The target is a barstar family protein from an unclassified Streptomyces, or possibly one domain of it.

Target sequence: MVDRLPVDEVAPESGLLYVARLDGRRMGDRDGVFARFQEELRLPDYFGWNWDALIDCLRDLRWLGAERCLLVVEHAEALLADHPGERAELLETLERLSAGSAGGAGRGRVPLRVVLLAD

Starting minibinder sequence: QEEERERREAKVEEVLRRMERLRREGRPNIIPVPDFDDADWDALVKKMEKKGLSVSEFAKRAKQ

This is the structural model for those sequences.
Amino acid sequence: MVDRLPVDEVAPESGLLYVARLDGRRMGDRDGVFARFQEELRLPDYFGWNWDALIDCLRDLRWLGAERCLLVVEHAEALLADHPGERAELLETLERLSAGSAGGAGRGRVPLRVVLLAD
Amino acid sequence: QEEERERREAKVEEVLRRMERLRREGRPNIIPVPDFDDADWDALVKKMEKKGLSVSEFAKRAKQ
């Protein structure tokens, strides 16, 4: 495999992007979702391990130390695949959070965008 | 304007390269980026979505 990406690039003084990669195959039920989100987004100790708590955290993200957050869900067809009600609600929530962040960069919160990848 | 589009594309490609590097090396999850305005940000997301389905498409399929 040939990789042409720079390996020793000096960081510019512009900004920081936080990238969270979530494997949908490890998020087949709600406990898996909470665990992967907690781990990859470093959710704070006060995270309550329920849907409302997760959504509140995703509207905040200020602990990440970055100016923008990109959430990438890989193998997204596996996400809550056997739990269609919860899957539909989470996907709708992610869509709203991602769409709502487009114009919100100047409000002191960390804008979030979500990308879902198959396979 | 062509020059502005080319500059935006170059910034997006650089960020994609940095993201791929971090993916191969594992964490940390933070990368330095050039100053992005909302249009640059939208272009990055749109480019990534061409490799998969958008959040809207997944949400629609989940409602059915």

All structures here are computed, and every statement about binding comes from a prediction for the interface, not from a measurement.

The first trial mutated binder Glu14 to Gln and Pro32 to Ile, and ranked lower than the starting design. Position 14, in helix 1, had no steady target contact in either form. Pro32, in the binder's strand, had rested against target Leu16, whereas isoleucine only grazed it, and neighbouring Val33 lost its packing on target Gly15 and Leu17. Proline's rigidity may help seat this end of the strand, though the mutations were not tested separately.

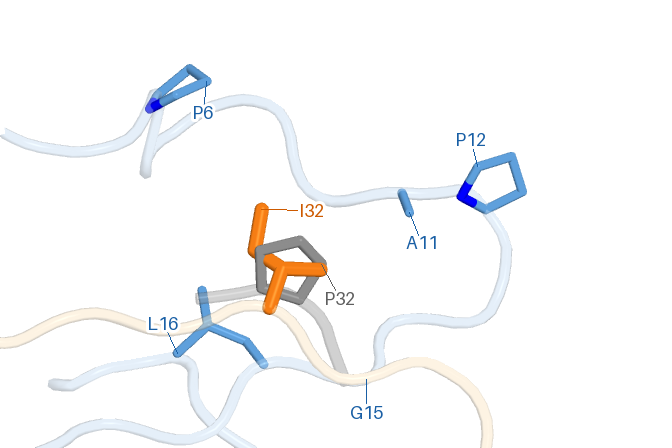
Binder Pro32 to Ile near target Pro6, Gly15 and Leu16, with the old side chain gray, the new one orange and target residues blue. In every panel, a dashed line is a polar contact in that particular model; a bond that most other predictions lack is treated as absent in the text.

Ser56 to Ala with Ala62 to Leu, both in helix 3, scored above the starting design and became the incumbent. Position 56 exchanged a hydrogen bond to target Glu95 for packing against it. Leu62 lay against target Arg87, which alanine had scarcely reached, and binder Val55 gained contact with target Leu94. Arginine's long aliphatic stem can partner a leucine, so closer packing plausibly helped, but either mutation could be responsible.

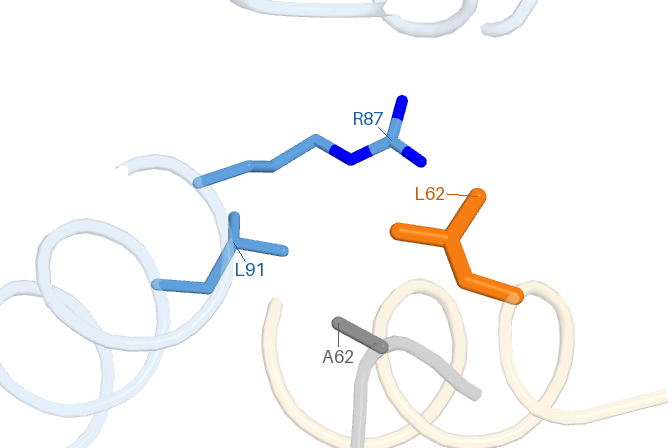
Ala62 to Leu beside target Arg87 and Leu91, with the old binder laid onto the new pose.

Arg61 to Glu, also in helix 3, was predicted to be deleterious. Neither side chain held a steady contact with the target. Elsewhere, binder Asn29 lost a hydrogen bond to the backbone of target Val19, while binder Met48 gained packing on target Val72. These distant shifts do not clearly explain the cost of reversing the charge.

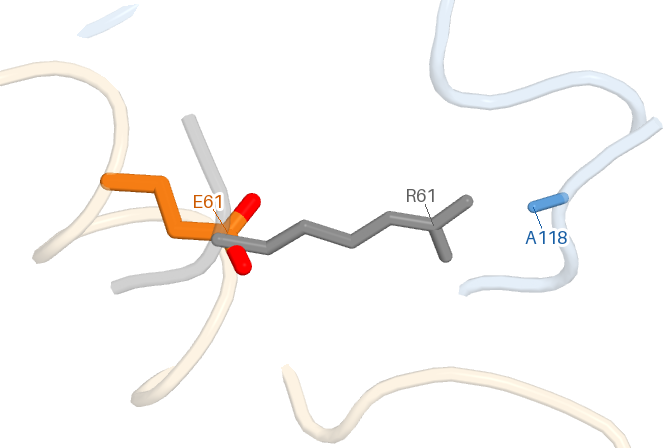
Binder Arg61 to Glu, shown with target Ala118.

Leu53 to Met, in the loop before helix 3, gave a better predicted binder and was carried forward. Both residues made the same main-chain hydrogen bond with target Leu116, and the new contact was between binder Met48 and target Val72. The flexible, unbranched methionine may let this region settle more comfortably, although that same contact had also appeared with Arg61 to Glu and cannot be the whole explanation.

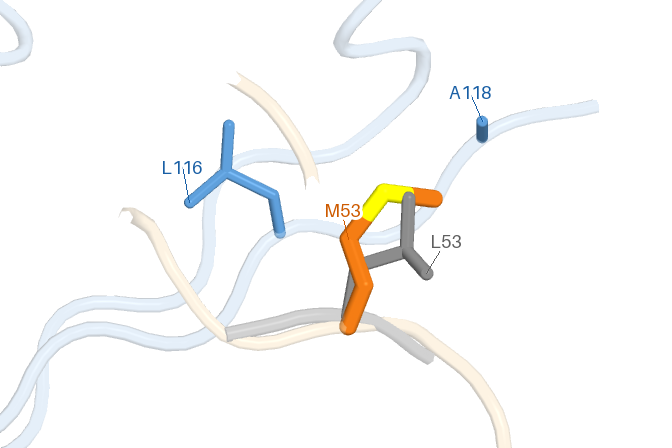
Binder Leu53 to Met beside target Leu116 and Ala118.

The next trial, Phe58 to Leu, scored below the incumbent. From helix 3, the phenyl ring had spanned target Ala76, Glu77, Leu91 and Leu116. Leucine lost Glu77 in this model and kept the rest, suggesting that a smaller aliphatic group fills this largely hydrophobic site less well than a broad ring.

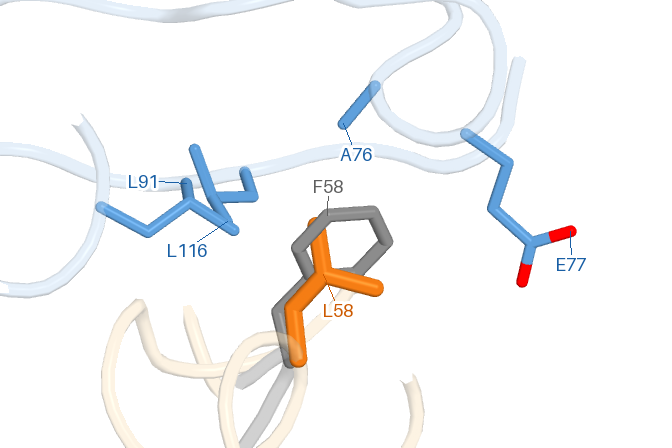
Binder Phe58 to Leu among target Ala76, Glu77, Leu91 and Leu116.

Asn29 to Glu, in the loop leading into the strand, was predicted to be neutral and was not kept. The main-chain hydrogen bond with target Val19 survived. Asparagine's additional bond to that backbone disappeared, as did its packing on target Tyr18 and Val19, so those side-chain contacts were apparently dispensable.

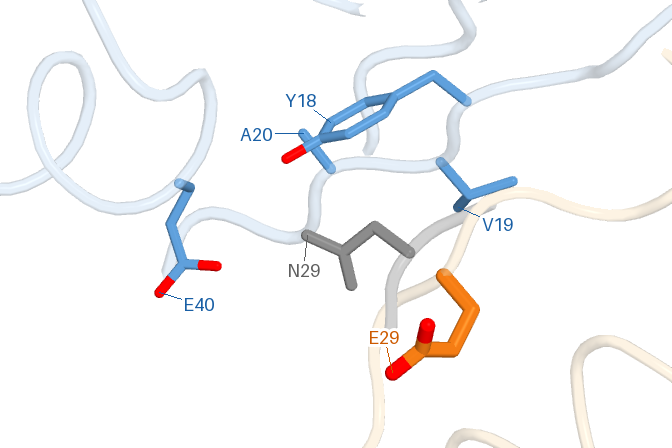
Binder Asn29 to Glu near target Tyr18, Val19, Ala20 and Glu40.

Asn29 to Ile together with Phe36 to Gln ranked far lower than the incumbent. Isoleucine merely brushed the target and lost even the main-chain bond with target Val19. In the loop after the strand, Gln36 lacked the hydrogen bond that the Phe36 backbone had made to target Arg68. Anchors on both sides of the strand were thus gone, which probably explains the size of the drop.

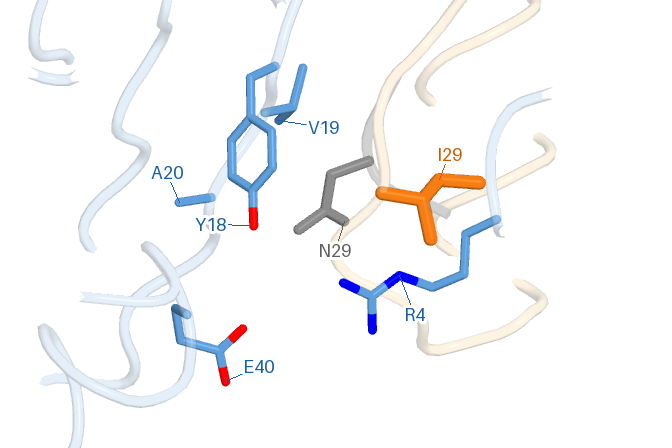
Binder Asn29 to Ile near target Arg4, Tyr18, Val19 and Glu40.

Lys51 to Ala, combined with reverting Met53 to Leu, made a poorer predicted binder. Position 51, in helix 2, had no steady target contact either way, and position 53 kept its backbone bond to target Leu116. However, binder Val55 came away from Leu116, and binder Asn29 loosened its hold on target Val19. The result agreed with the earlier preference for methionine, though Ala51 may have contributed.

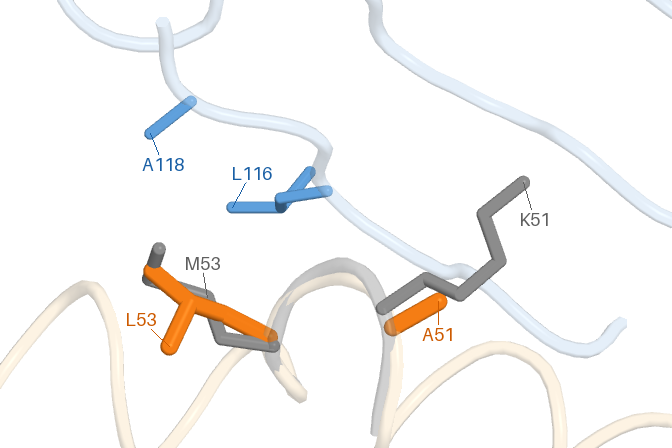
Binder Met53 to Leu and Lys51 to Ala, with target Leu116 and Ala118.

Pairing Glu49 to Val with Phe58 to Leu scored far below the incumbent. Glu49, in helix 2, had packed against target Val115, which the shorter valine hardly reached, and binder Val55 lost target Leu94. Leu58 touched all of phenylalanine's partners this time, including target Glu77, so its weakness may lie in how fully it fills the site. The larger drop than with Leu58 alone suggests that shortening position 49 added a cost.

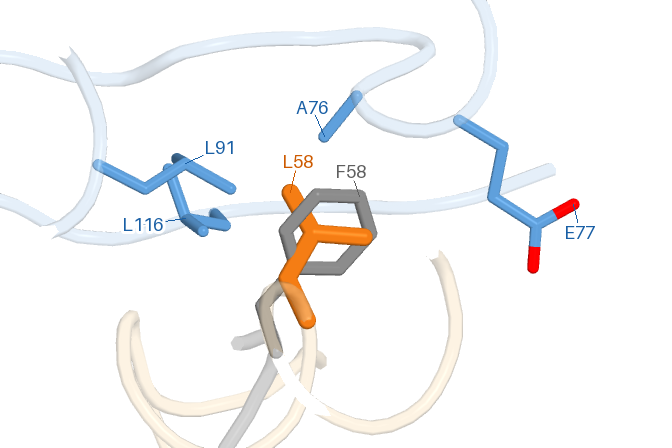
Binder Phe58 to Leu, shown with target Ala76, Glu77, Leu91 and Leu116.

Trp41 to Phe with Ala59 to Arg ranked higher, and this design became the incumbent. In helix 2, phenylalanine gave up target Cys69 but still packed on target Leu17, Arg68, Leu70 and Arg113. Nearby, binder Asp38 gained packing on target Gly104, and binder Asp42 a hydrogen bond to the backbone of target Gly103. In helix 3, where alanine had only grazed target Leu91, Arg59 lay along target Leu91 and Glu92 and formed a salt bridge with target Glu95. A long cationic side chain suits that acidic helix, but the credit cannot be divided between the mutations.

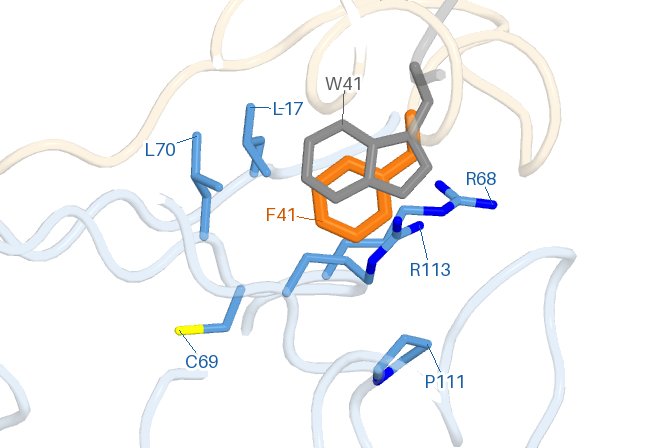
Binder Trp41 to Phe among target Leu17, Arg68, Cys69, Leu70 and Arg113.

The combination of Asn29 to Glu, Val33 to Thr and Ala43 to Leu was predicted to be beneficial, and all were carried forward. Glu29 kept the main-chain bond with target Val19 and now packed on target Arg21, forming a salt bridge. Thr33 retained valine's main-chain bond with target Gly15 and added another hydrogen bond to that backbone. Position 43, in helix 2, stayed clear of the target. The polar gains may have outweighed a loss of packing on target Leu70. Since Glu29 alone had been neutral, its value, if any, seemed to depend on context.

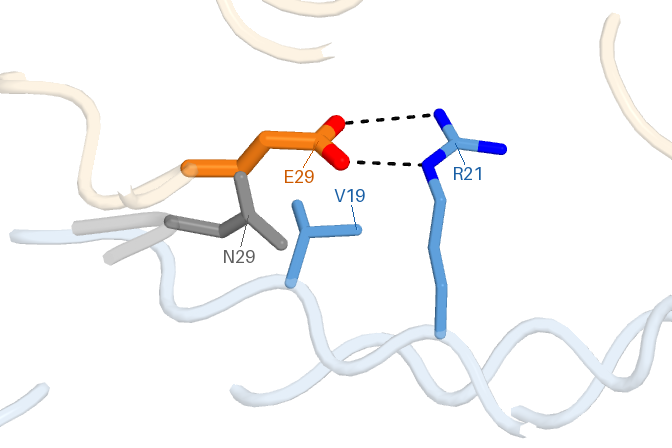
Binder Asn29 to Glu beside target Val19 and Arg21.

Mutating Arg23 to Asn, Glu29 to Trp and Lys51 to Leu produced a far poorer predicted binder. In helix 1, Asn23 replaced a close approach of like charges with a hydrogen bond to target Arg21. Trp29 preserved the backbone bond and packing but could not form the salt bridge, and position 51 only skimmed target Leu117 in either form. Binder Glu49 also lost target Val115. The missing salt bridge is a plausible contributor, but the contacts do not fully account for so large a fall.

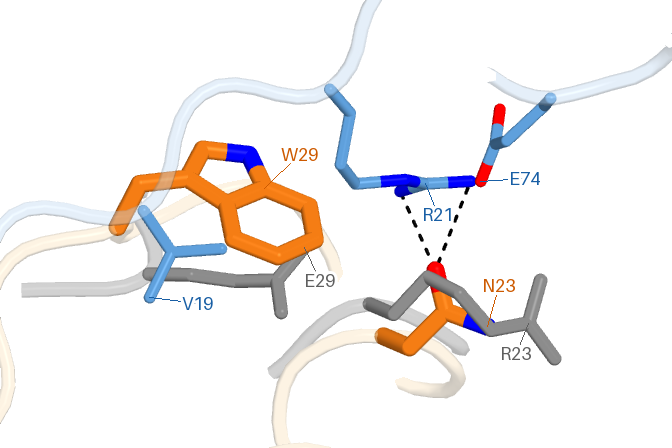
Binder Glu29 to Trp and Arg23 to Asn near target Val19, Arg21 and Glu74.

Ile30 to Asn, in the strand, ranked lower. Isoleucine had packed against target Leu16 and Tyr18, whereas asparagine made only glancing contact, and adjacent Glu29 lost its packing on target Arg21. A β-branched hydrophobic residue favors strand geometry and can cover these nonpolar side chains, and a small amide probably did neither job as well.

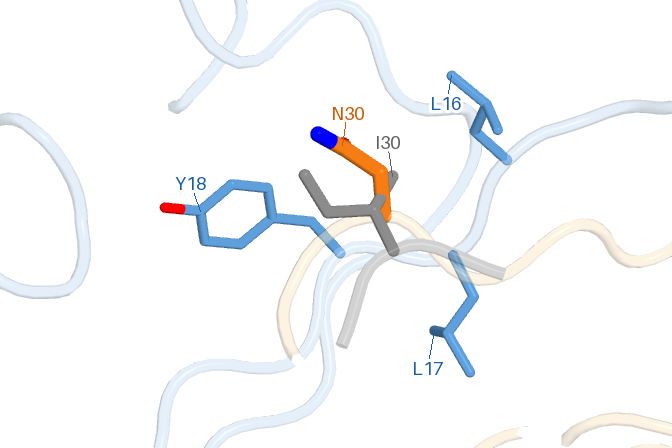
Binder Ile30 to Asn against target Leu16, Leu17 and Tyr18.

Ile31 to Ala with Val55 to Leu also scored below the incumbent. Ala31 lost the main-chain hydrogen bond with target Leu17, and the strand pairing appeared to slip: binder Pro28 took over the bond with target Val19, while binder Glu29 turned toward target Tyr18 and Arg42. In helix 3, Leu55 kept valine's contacts with target Leu94, Glu95, Val114 and Leu116 but lost Leu91. Either disturbance could have mattered.

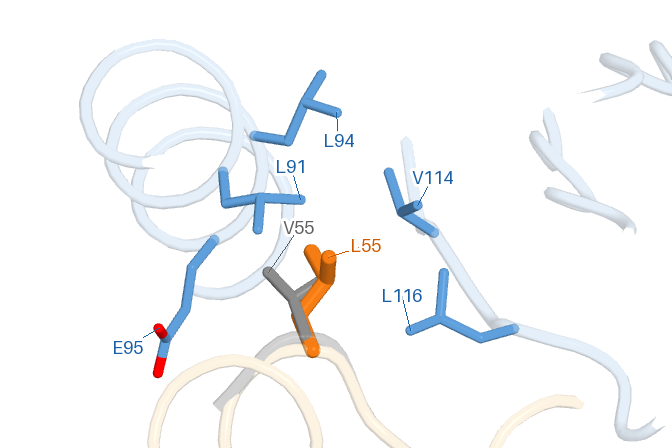
Binder Val55 to Leu among target Leu91, Leu94, Glu95, Val114 and Leu116.

Phe41 to Gln and Val45 to Trp, together in helix 2, were predicted to be strongly deleterious. Glutamine hydrogen-bonded to target Arg68 but gave up the ring's packing on target Leu17 and Arg113. Trp45 kept valine's contact with Arg113 and also reached target Leu70. The salt bridges from binder Asp38 to target Arg68 and from binder Glu29 to target Arg21 both broke. Losing the aromatic anchor, adding bulk a turn away, or both may have unseated the helix.

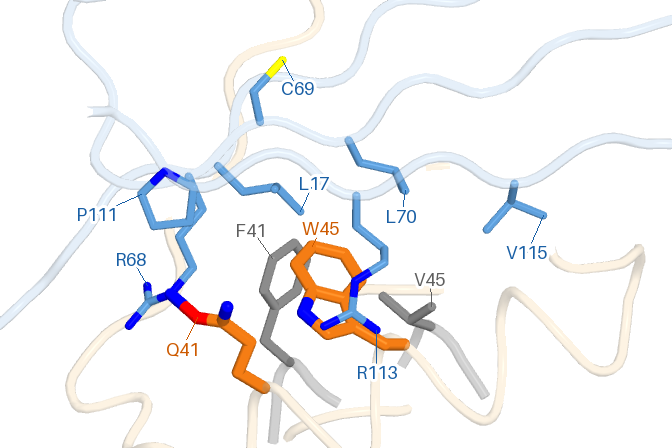
Binder Phe41 to Gln and Val45 to Trp, with target Leu17, Arg68, Leu70 and Arg113.

Asp42 to Leu with Met53 to Leu ranked lower than the incumbent. From helix 2, Asp42 had formed a salt bridge with target Arg113 and a hydrogen bond to the backbone of target Gly103. Leucine could make neither, and binder Asp38 lost its packing on target Gly103 and Gly104. Position 53 again kept its backbone bond. The carboxylate looked useful, but the already disfavored Leu53 could account for the drop.

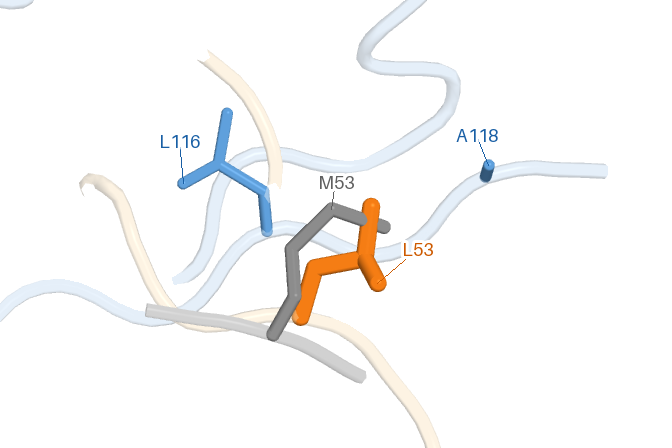
Binder Met53 to Leu next to target Leu116 and Ala118.

Arg23 to His scored about the same as the incumbent, which stayed in place. Histidine still packed on target Arg21 while removing the close pairing of positive charges. That apparent repulsion therefore seemed to cost little, perhaps because solvent screens it.

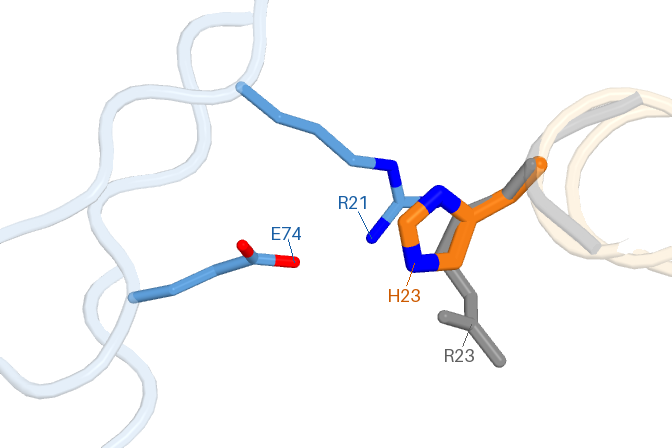
Binder Arg23 to His near target Arg21 and Glu74.

Val45 to Ser gave a poorer predicted binder. Serine still touched target Arg113, but binder Asp38 and Asp42 lost their contacts with the target's Gly103–Gly104 loop, despite new packing elsewhere on target Leu70 and Pro111. Valine's nonpolar bulk may hold helix 2 in position against the arginine's stem better than a small hydroxyl can.

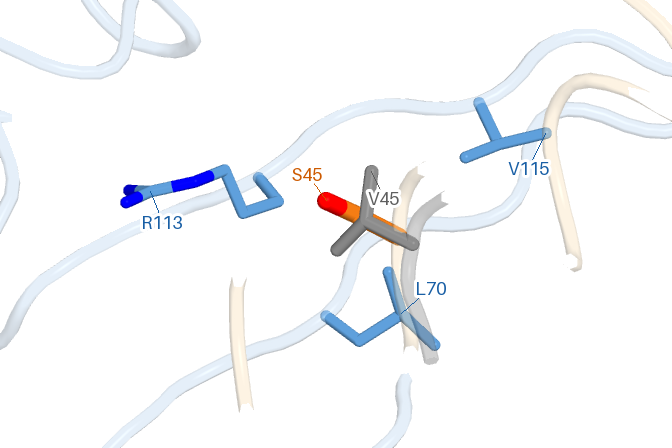
Binder Val45 to Ser near target Leu70, Arg113 and Val115.

The best design overall carried Asn29 to Glu, Val33 to Thr, Trp41 to Phe, Ala43 to Leu, Leu53 to Met, Ser56 to Ala, Ala59 to Arg and Ala62 to Leu. It ranked far higher than the starting design, and its interface was predicted with confidence.

Final sequence: QEEERERREAKVEEVLRRMERLRREGRPEIIPTPDFDDADFDLLVKKMEKKGMSVAEFRKRLKQ

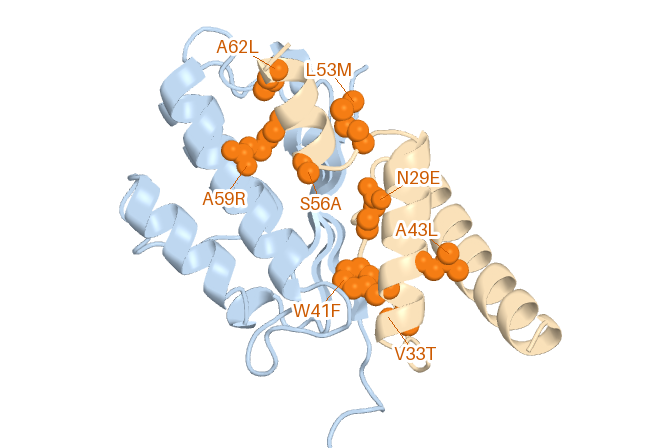
The whole final complex, with the target pale blue, the binder pale orange and side chains that differ from the start as orange spheres.

The predictions favored a binder that pairs its backbone with the target's Gly15–Val19 stretch through positions 29, 31 and 33. Hydrophobic Ile30 covered target Leu16 and Tyr18, and the best design flanked it with Glu29 reaching target Arg21, Ile31, Pro32 and a hydrogen-bonding Thr33. In helix 2, the favored arrangement was an aromatic ring at 41, a compact hydrophobic residue at 45 and a side chain at 49 long enough to reach target Val115, with aspartates at 38 and 42 meeting target Arg68 and Arg113.

Beyond that helix, the models preferred methionine to leucine at 53 and phenylalanine to leucine at 58, with Val55 nestled among the target's leucines. Small Ala56, cationic Arg59 facing target Glu95 and hydrophobic Leu62 against target Arg87 were favored too, though only tested in combinations. The predictions argued against small polar residues at 30 or 45, glutamate at 61, mutations that disturb the strand's backbone bonds, and glutamine at 41 paired with a bulky residue at 45.